Substitutions in a minibinder against a Granulicella mallensis monooxygenase

The starting design is a 94-residue minibinder that lays a sheet of strands against the antibiotic biosynthesis monooxygenase of Granulicella mallensis, mainly along the helix, loop and strand near the end of the target sequence. All structures and binding outcomes here come from computation, not from experiment.

The target sequence is: MIPLALVALVATTFGFNAATRAQDAPAASGAQGQVQSTGKNSAQEGNSMEAIGLLVLLEVRPGKEADAEAFLKSAQPLALNENGTLKWYAIKLGPGKFGIFDTFANEAGRNAHLTGEIAKALGARANELFATPPQIEKVEILASTPLKK

The starting binder sequence is: DPDYLKYVLSEQVEEDNSIDAILTIWDTEKDKLYFVPIYVDKNGKAEQEVIDNDGELHGKGVDGDDLSEELDENIKKIIKKAIKELKKLVKKLR

Structure prediction before any mutation:
């Protein structure tokens, strides 16, 4: 018996590559000192240094759309507290389909987010809100622009 | 696979034909999520890590080895199955 939610979303990740696997894939279980190694100036200054991201796809149980939307909106303060999370978006993709898209300068920030307070909150509410496990895709940010004034 | 375990695998093929993936497993009886990053190099060697939504590490190793003895045996089977499928994919890319 296989609950094959093995997921075709694979196909839509084309164009994401790459190169980011980078070489220094740290294997670093202790990626503590992430970018603050400030060396080259953690020159992740400027949002153009958003190198990588996560796309999280959420399928919500029938009747739970309003609760899921409220939950996602309530996570905003948690994201603000994550120093390594450069941008964070809660998004609605369609009926019963929500997501989170967020960006980071490096692997250390991305890994901290995966083990942070939002991940805890997702786990705590998953049985109530979601029909399937959250699908998490690593992405490379190919381009972005600053917020216009 | 038992009904209480749901999972999804998302993978990205890299330019060097290695694979970077995340397997998410949801234990619906314990209300726990497990995040399992899996990297398979172009030669087929897989590295994996198992972290739950509280940040606790349940194993880090190669080819499905070194998983915590406390980890649910059915979860270990799902992880090993995912690794096997990813290794097949790397082999096809060569």
């Amino acid at each position: 018996m296989i609950p094959l939610a093995l997921v075709a979303l694979v196909a839509t990740t084309f164009g994401f590559n790459a190169a980011t696997r980078a070489q220094d894939a740290p294997a670093a279980s202790g990626a503590q000192g992430q970018v603050q190694s400030t060396g080259k100036n953690s020159a992740q200054e400027g949002n153009s240094m958003e190198a990588i991201g996560l796309l999280v796809l959420l399928e919500v149980r029938p009747g739970k759309e309003a609760d899921a939307e409220a939950f996602l909106k309530s996570a905003q303060p948690l994201a603000l507290n994550e120093n390594g999370t450069l941008k964070w978006y809660a998004i609605k993709l369609g009926p019963g389909k929500f997501g989170i898209f967020d960006t980071f300068a490096n692997e250390a920030g991305r890994n901290a987010h995966l083990t942070g307070e939002i991940a805890k909150a997702l786990g705590a509410r998953a049985n109530e809100l979601f029909a399937t496990p959250p699908q998490i895709e690593k992405v490379e940010i190919l381009a972005s622009t600053p917020l216009k004034k | 696979d038992p009904d209480y375990l749901k999972y999804v695998l998302s993978e990205q093929v890299e330019e060097d034909n290695s694979i970077d993936a995340i397997l998410t497993i949801w234990d619906t009886e314990k209300d726990k999520l497990y995040f399992v990053p899996i990297y398979v190099d172009k030669n087929g060697k897989a590295e994996q890590e198992v972290i739950d939504n509280d940040g606790e590490l349940h194993g880090k190793g190669v080819d499905g080895d070194d998983l915590s003895e406390e980890l649910d045996e059915n979860i270990k089977k799902i992880i090993k199955k995912a690794i096997k499928e990813l290794k097949k994919l790397v082999k096809k890319l060569r």

On the binder's first strand, Lys6, Val8 and Ser10 run alongside target Pro133, Gln135 and Glu137. On the second, Asp20 pairs with target Arg21 and Lys138, Ile22 rests on target Ile136, Thr24 hydrogen-bonds to the backbone of target Pro134, and Trp26 lies against the target stretch from Ala126 to Pro133. On the third, binder Asp31, Leu33 and Phe35 meet the target helix. Each candidate alters the current lead, initially this design, and substitutions always refer to the binder.

According to the prediction, p.Thr24Phe + p.Trp26Ser makes the binder far worse at holding the target. No reliable pose emerges. Phenylalanine cannot make the Thr24 side chain's hydrogen bond to target Pro134, and serine cannot cover the broad patch beneath Trp26, including target Phe130. Either loss could account for the result.

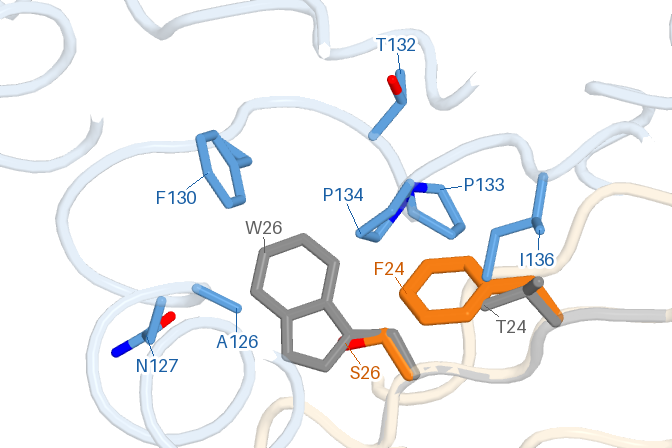
The p.Thr24Phe + p.Trp26Ser variant laid onto the earlier pose near target Asn127, Phe130 and Pro134, with old side chains gray, new ones orange and target residues blue. The close-ups each come from a single predicted structure, whose polar contacts are dashed; the text follows the consensus of the predictions, so the two can differ.

The p.Lys6Phe + p.Lys60Gln variant looks like a worse binder than the current lead in the model. The pose shifts, and Phe6 still meets target Pro133 but lacks the lysine's hydrogen bond to the backbone of target Ala131. Binder position 60 has no lasting contact either way, which tentatively points to position 6.

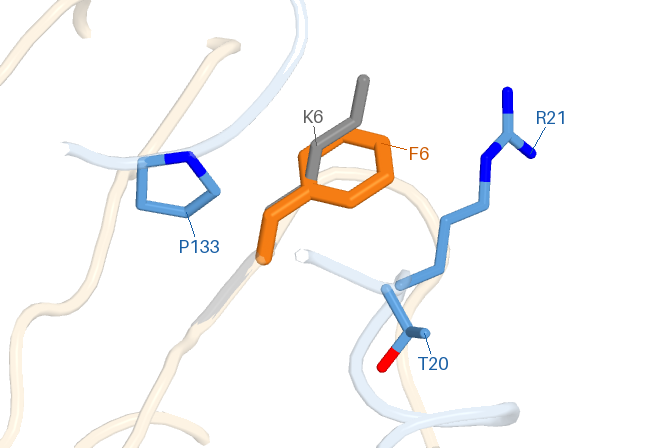
The p.Lys6Phe site near target Thr20, Arg21 and Pro133, with the old binder laid onto the new pose.

The model says p.Asp20Tyr + p.Leu33Phe greatly weakens the interface, leaving the binder's placement uncertain. Tyrosine removes the negative charge that paired with target Arg21 and Lys138. Phenylalanine may also be too bulky for the space Leu33 fills against target Leu122, Gly123 and Pro134.

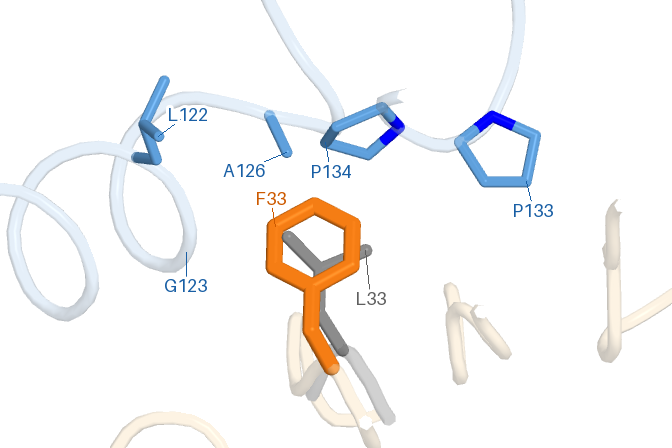
The p.Leu33Phe site with target Leu122, Gly123 and Pro134.

If we introduce p.Val8Trp + p.Glu14Val, we see looser predicted binding. Trp8 keeps the contact with target Gln135 and reaches target Val10, but Val14 gives up a salt bridge to target Arg21. In the shifted pose, binder Ser10 gains a hydrogen bond to target Glu137 and Ile22 reaches target Leu114, while Thr24 loses its hydrogen bond and Asp20 its packing against target Lys138. The gains apparently do not cover the losses.

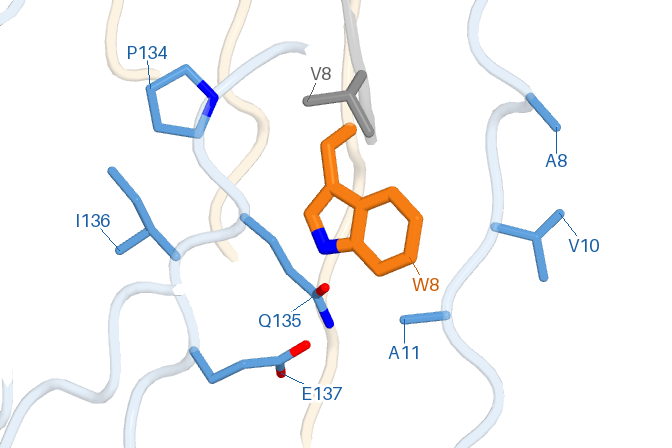
The p.Val8Trp site with target Val10, Gln135 and Glu137.

By the prediction, p.Glu11Asp + p.Asp20Tyr leaves the binder much less able to hold the target, with no dependable pose. Binder Glu11 only grazed target Thr13, so shortening it seems the lesser change. Tyr20 now features in two heavy setbacks, suggesting that the aspartate's salt bridges matter, although it is never changed alone.

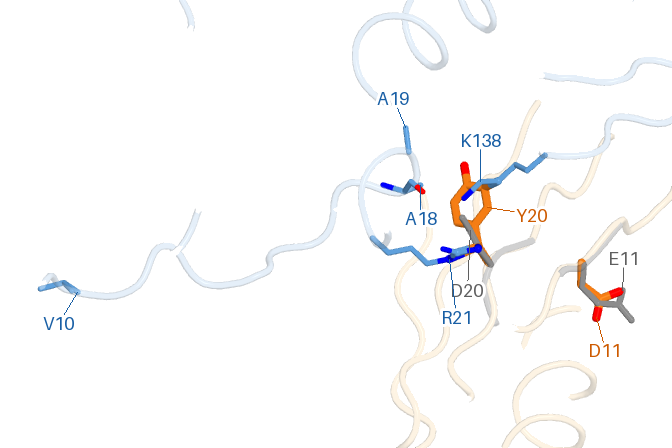
The p.Glu11Asp + p.Asp20Tyr sites with target Val10, Arg21 and Lys138.

The p.Val8Leu + p.Gln12Leu variant is predicted to be a far worse binder than the current lead, and the model cannot place it with confidence. Binder Val8 sat against target Gln135, whereas Gln12 only brushed target Lys138 and Val139. Valine branches close to the backbone and favors strands, so leucine may fit position 8 less well.

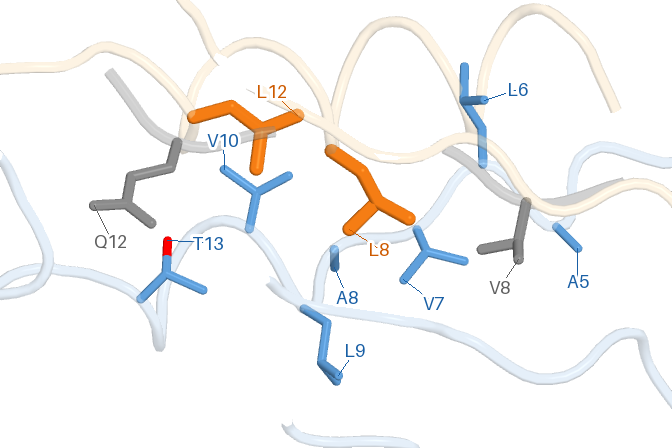
The p.Val8Leu + p.Gln12Leu variant laid onto the earlier pose near target Val7, Val10 and Thr13.

In the model, p.Val8Gln + p.Glu11Val severely weakens the interface, again without a trustworthy pose. A flexible polar side chain replaces the compact valine against target Gln135, while binder position 11 had little contact to lose. All three replacements of Val8 accompany a decline, consistent with a preference for valine, though each has a partner substitution.

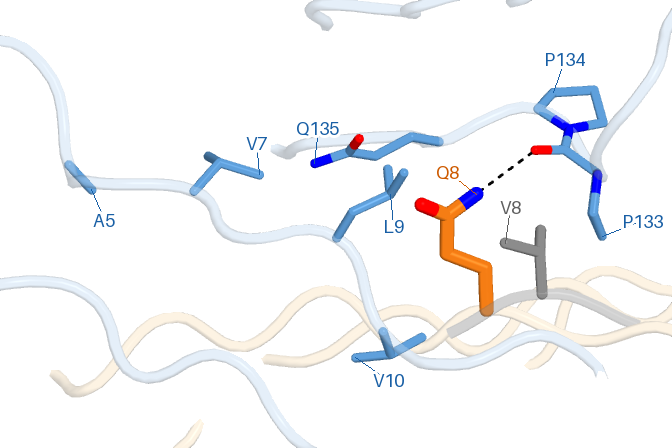
The p.Val8Gln site with target Val10, Pro133 and Gln135.

Introducing p.Glu15Asp + p.Asp31Asn gives far tighter predicted binding, and this candidate becomes the current lead. Binder Asp31 merely rested against target Asn127, but Asn31 also hydrogen-bonds to the backbone of target Ala124 and Asn127. An amide can donate hydrogen bonds to backbone carbonyls, which a charged carboxylate cannot. As the pose adjusts, binder Trp26 and the Thr28 backbone also bond to target Asn127, while Lys6 releases target Ala131. Asp15 trades packing on target Asn17 for a faint touch on target Thr20, making position 31 the likelier, but unproven, source of the gain.

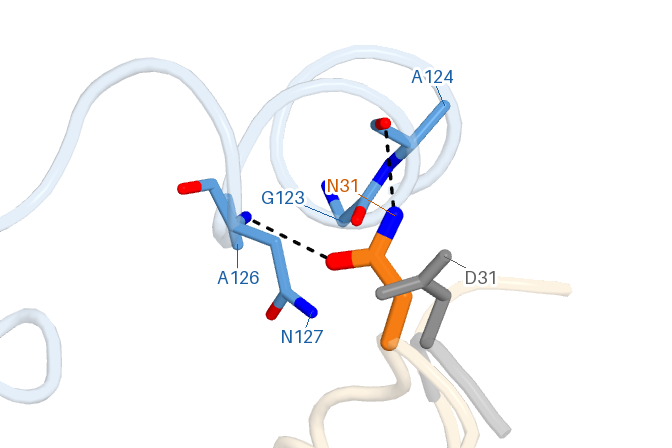
The p.Asp31Asn site with target Gly123, Ala124, Ala126 and Asn127.

According to the prediction, p.Asp16Glu + p.Gln48His makes the binder no better or worse at holding the target. Neither position keeps a contact with the target, before or after. The pose moves and binder Ser10 gains a hydrogen bond to target Gln135, without evident benefit, and the pair is not retained.

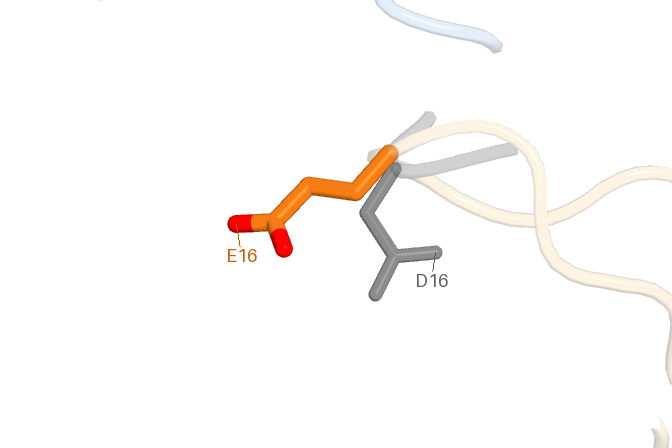
The p.Asp16Glu site, with the old binder laid onto the new pose and no target residue close enough to draw.

The p.Lys6Asn + p.Ile22Tyr variant looks, computationally, like a far worse binder than the current lead. Asn6 still meets target Pro133, and Tyr22 adds target Leu114 to the isoleucine's contacts with target Ile136 and Lys138. Binder Asn31 even gains a bond to the backbone of target Gly123. These contacts do not explain the decline, though the larger ring may force the observed shift in pose.

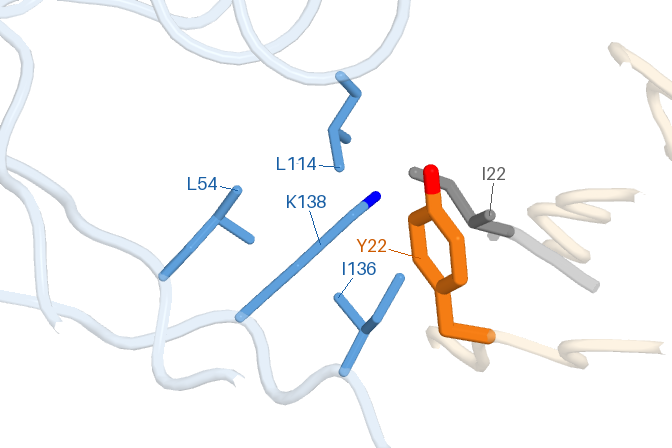
The p.Ile22Tyr site with target Leu54, Leu114, Ile136 and Lys138.

The model says p.Gln12Leu + p.Pro37Leu strengthens the interface, and both are carried forward. In a shifted pose, Leu12 lightly touches target Thr13, Lys138 and Glu140, where glutamine brushed Asn17 and Lys138. Leu37 grazes target Asn111 and Leu114, where proline grazed Lys138. Such faint contacts explain little, but replacing proline restores a backbone NH and may steady the binder's third strand. Leu12 is evidently tolerated here, casting more suspicion on Leu8 in their earlier pairing.

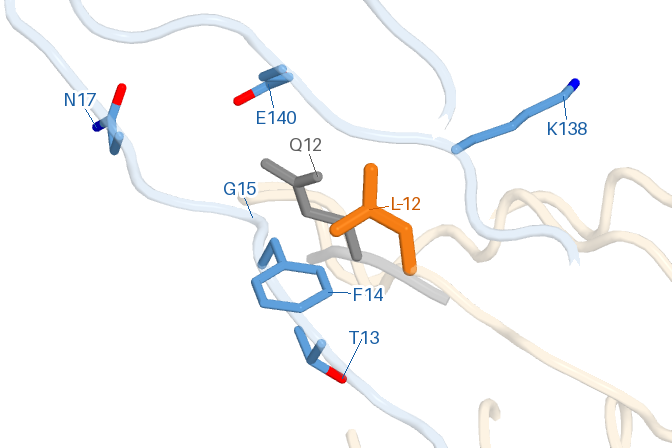
The p.Gln12Leu site with target Thr13, Asn17, Lys138 and Glu140.

With p.Leu5Glu + p.Leu9Ile, we see much looser predicted binding. Binder Leu9 lay against the target's own Leu9, a contact that isoleucine does not keep, and the altered pose costs binder Asn31 its bond to the backbone of target Asn127. Position 5 makes no sustained contact, but a charge there could disturb the binder's own packing.

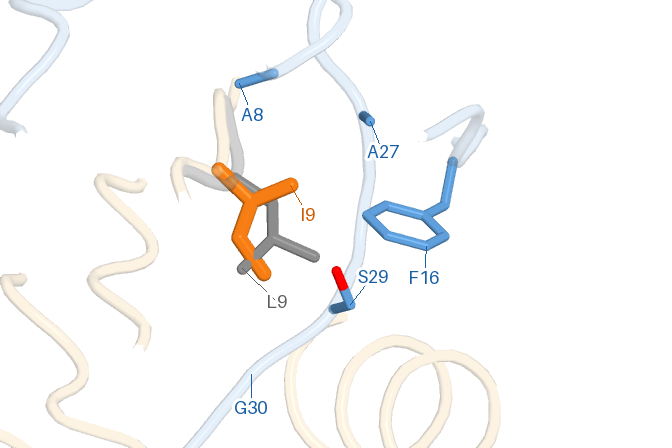
The p.Leu9Ile site near target Ala8, Phe16 and Ala27, with the old binder laid onto the new pose.

The prediction is that p.Asp1His + p.Tyr7Arg makes the binder far worse at holding the target, and no convincing pose is found. Binder Asp1 only skimmed target Ile2, while Tyr7 packed against it. Charged arginine is plausibly a poor substitute for an aromatic ring beside this hydrophobic residue.

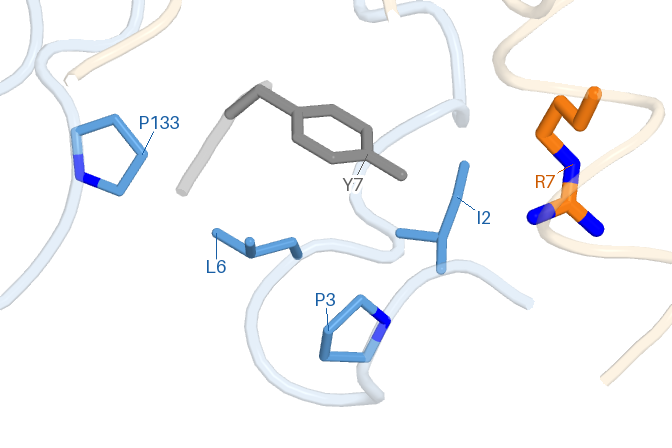
The p.Tyr7Arg variant laid onto the earlier pose near target Ile2, Pro3 and Leu6.

The p.Leu12Glu + p.Asn74Asp variant looks like a worse binder than the current lead when modelled. Glu12 lies against target Phe16 instead of making the leucine's light contacts, and binder Ser10 loses its packing on target Glu137. Binder position 74, in a helix, stays clear of the target. Added negative charge may be unwelcome near target Glu137 and Glu140.

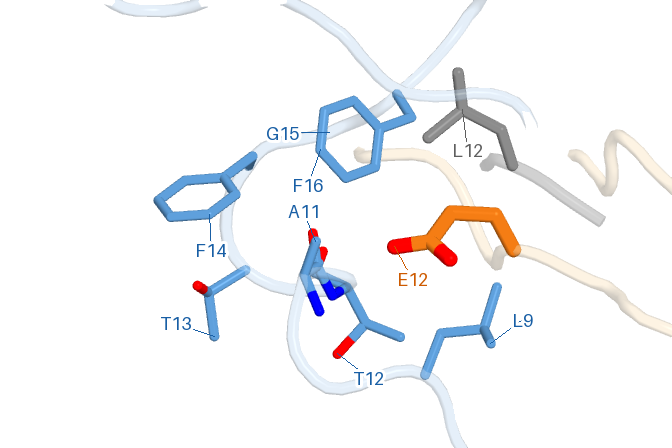
The p.Leu12Glu site with target Ala11, Thr13 and Phe16.

The model indicates that p.Glu11Tyr + p.Asn31Gly weakens the interface. In the new pose, Tyr11 packs against target Ala11 and Thr12, a firmer contact than glutamate made. Gly31, however, has no side chain to bond to target Ala124 and Asn127, and only skims the helix. This supports the inference that the Asn31 amide matters.

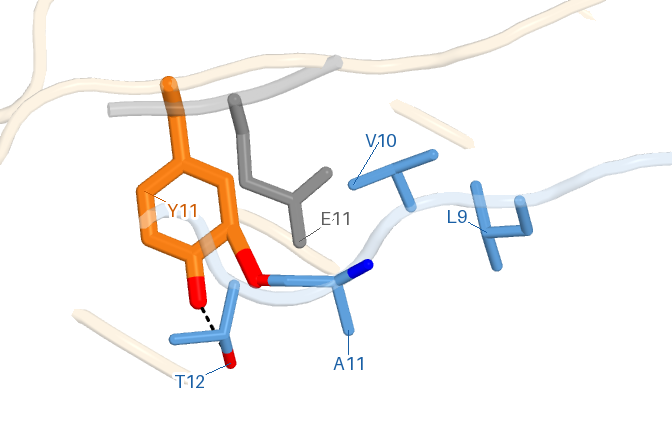
The p.Glu11Tyr site with target Leu9, Val10, Ala11 and Thr12.

If we introduce p.Leu12Glu + p.Leu33His, predicted binding becomes far looser. Glu12 just reaches target Lys138, and His33 keeps target Pro134 but loses Leu122 and Gly123. The pose shifts, and although binder Asn31 gains a bond to target Gly123, Trp26 leaves target Ala131, and Asn53 loses its backbone bond with target Lys120 and its packing on Gly123. The drop exceeds that of the other Glu12 candidate, suggesting that a polar ring suits this hydrophobic patch poorly.

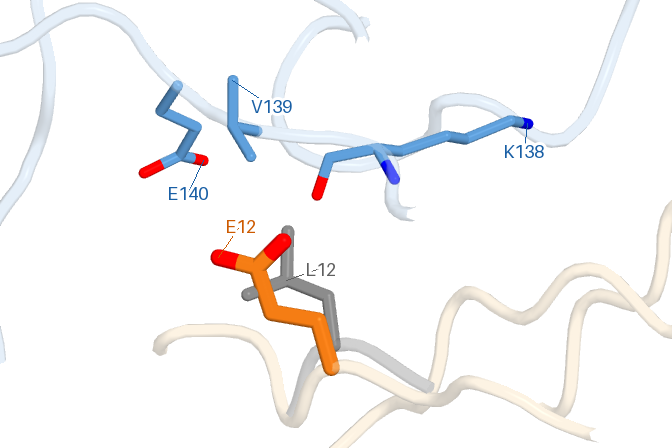
The p.Leu12Glu site near target Lys138, Val139 and Glu140, with the old binder laid onto the new pose.

According to the prediction, p.Ser10Glu + p.Asp27Glu greatly loosens the binder's hold. Glu10 touches more of the target strand than serine did and hydrogen-bonds to target Gln135, but brings its charge close to target Glu137. Repulsion may drive the change in pose, in which binder Val8 leaves target Pro133 and Trp26 loses its bond to target Asn127 and its packing on Ala131. Binder Lys6 regains its bond to target Ala131 but approaches the like charge of target Arg61. Position 27 remains out of contact.

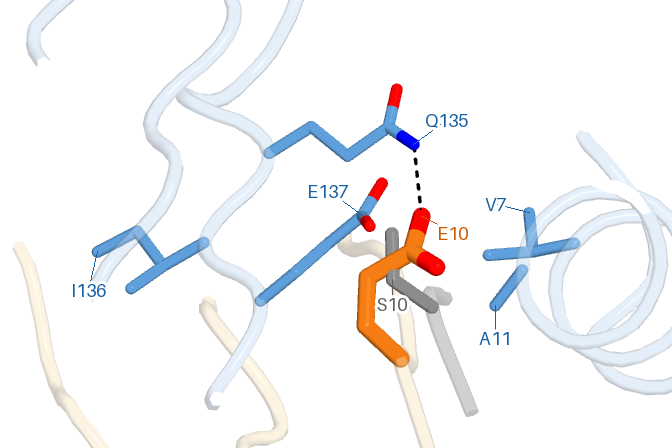
The p.Ser10Glu site with target Gln135, Ile136 and Glu137.

The p.Glu11Pro + p.Ile51Trp variant is predicted to be a better binder than the current lead, and replaces it. Pro11, like glutamate, only grazes the target, now at Val7, Leu9 and Val10. Trp51 meets target Thr115 as isoleucine did, but offers a broader surface. With the pose shifted, binder Leu12 packs against target Lys138 and Phe35 against target Leu114. Better seating of these hydrophobic residues may explain the gain, which cannot be assigned to either substitution alone.

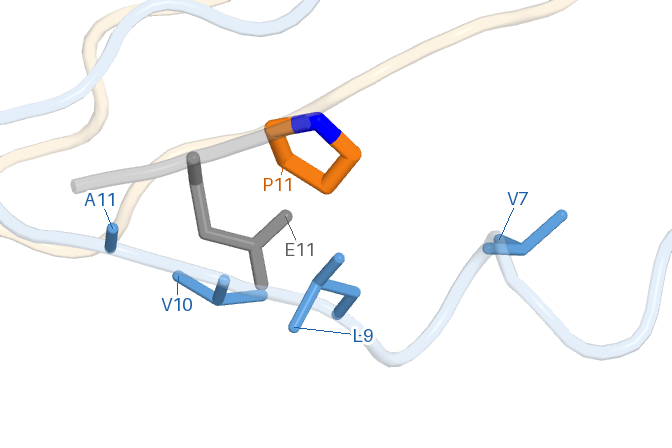
The p.Glu11Pro site with target Val7, Leu9, Val10 and Ala11.

The best design overall carries p.Glu11Pro + p.Gln12Leu + p.Glu15Asp + p.Asp31Asn + p.Pro37Leu + p.Ile51Trp. Its interface is modelled with confidence, and it is predicted to bind far better than the starting design.

The final binder sequence is: DPDYLKYVLSPLVEDDNSIDAILTIWDTEKNKLYFVLIYVDKNGKAEQEVWDNDGELHGKGVDGDDLSEELDENIKKIIKKAIKELKKLVKKLR

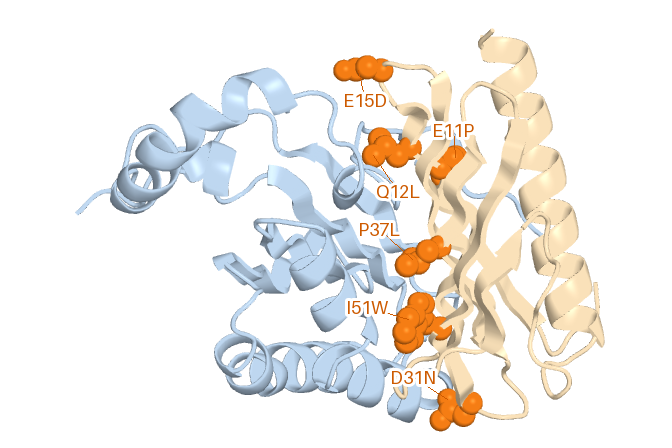
The whole final complex, with the target pale blue, the binder pale orange and side chains that differ from the start as orange spheres.

Since all substitutions come in pairs, preferences at single positions remain inferences. The predictions favor a hydrophobic center, with binder Trp26 spread over target Ala126, Phe130 and Pro133, Leu33 on target Leu122 and Pro134, and Ile22 and Phe35 on target Ile136. Around it they favor well-placed hydrogen bonds, from an amide at binder position 31 to target Ala124 and Asn127, from Thr24 to target Pro134, and between the backbones of binder Asn53 and target Lys120.

Along the target strand, they favor compact Val8 and small, neutral Ser10 on the binder, with Asp20 and Leu12 beside target Lys138. At the edges, binder Lys6, Tyr7 and Leu9 appear worth keeping, and the gains come with Pro11, Asp15, Leu37 and Trp51. The predictions disfavor acidic side chains at binder positions 10 and 12, rings at 22 and 33, and loss of the Trp26 ring, the Asn31 amide or the Asp20 charge.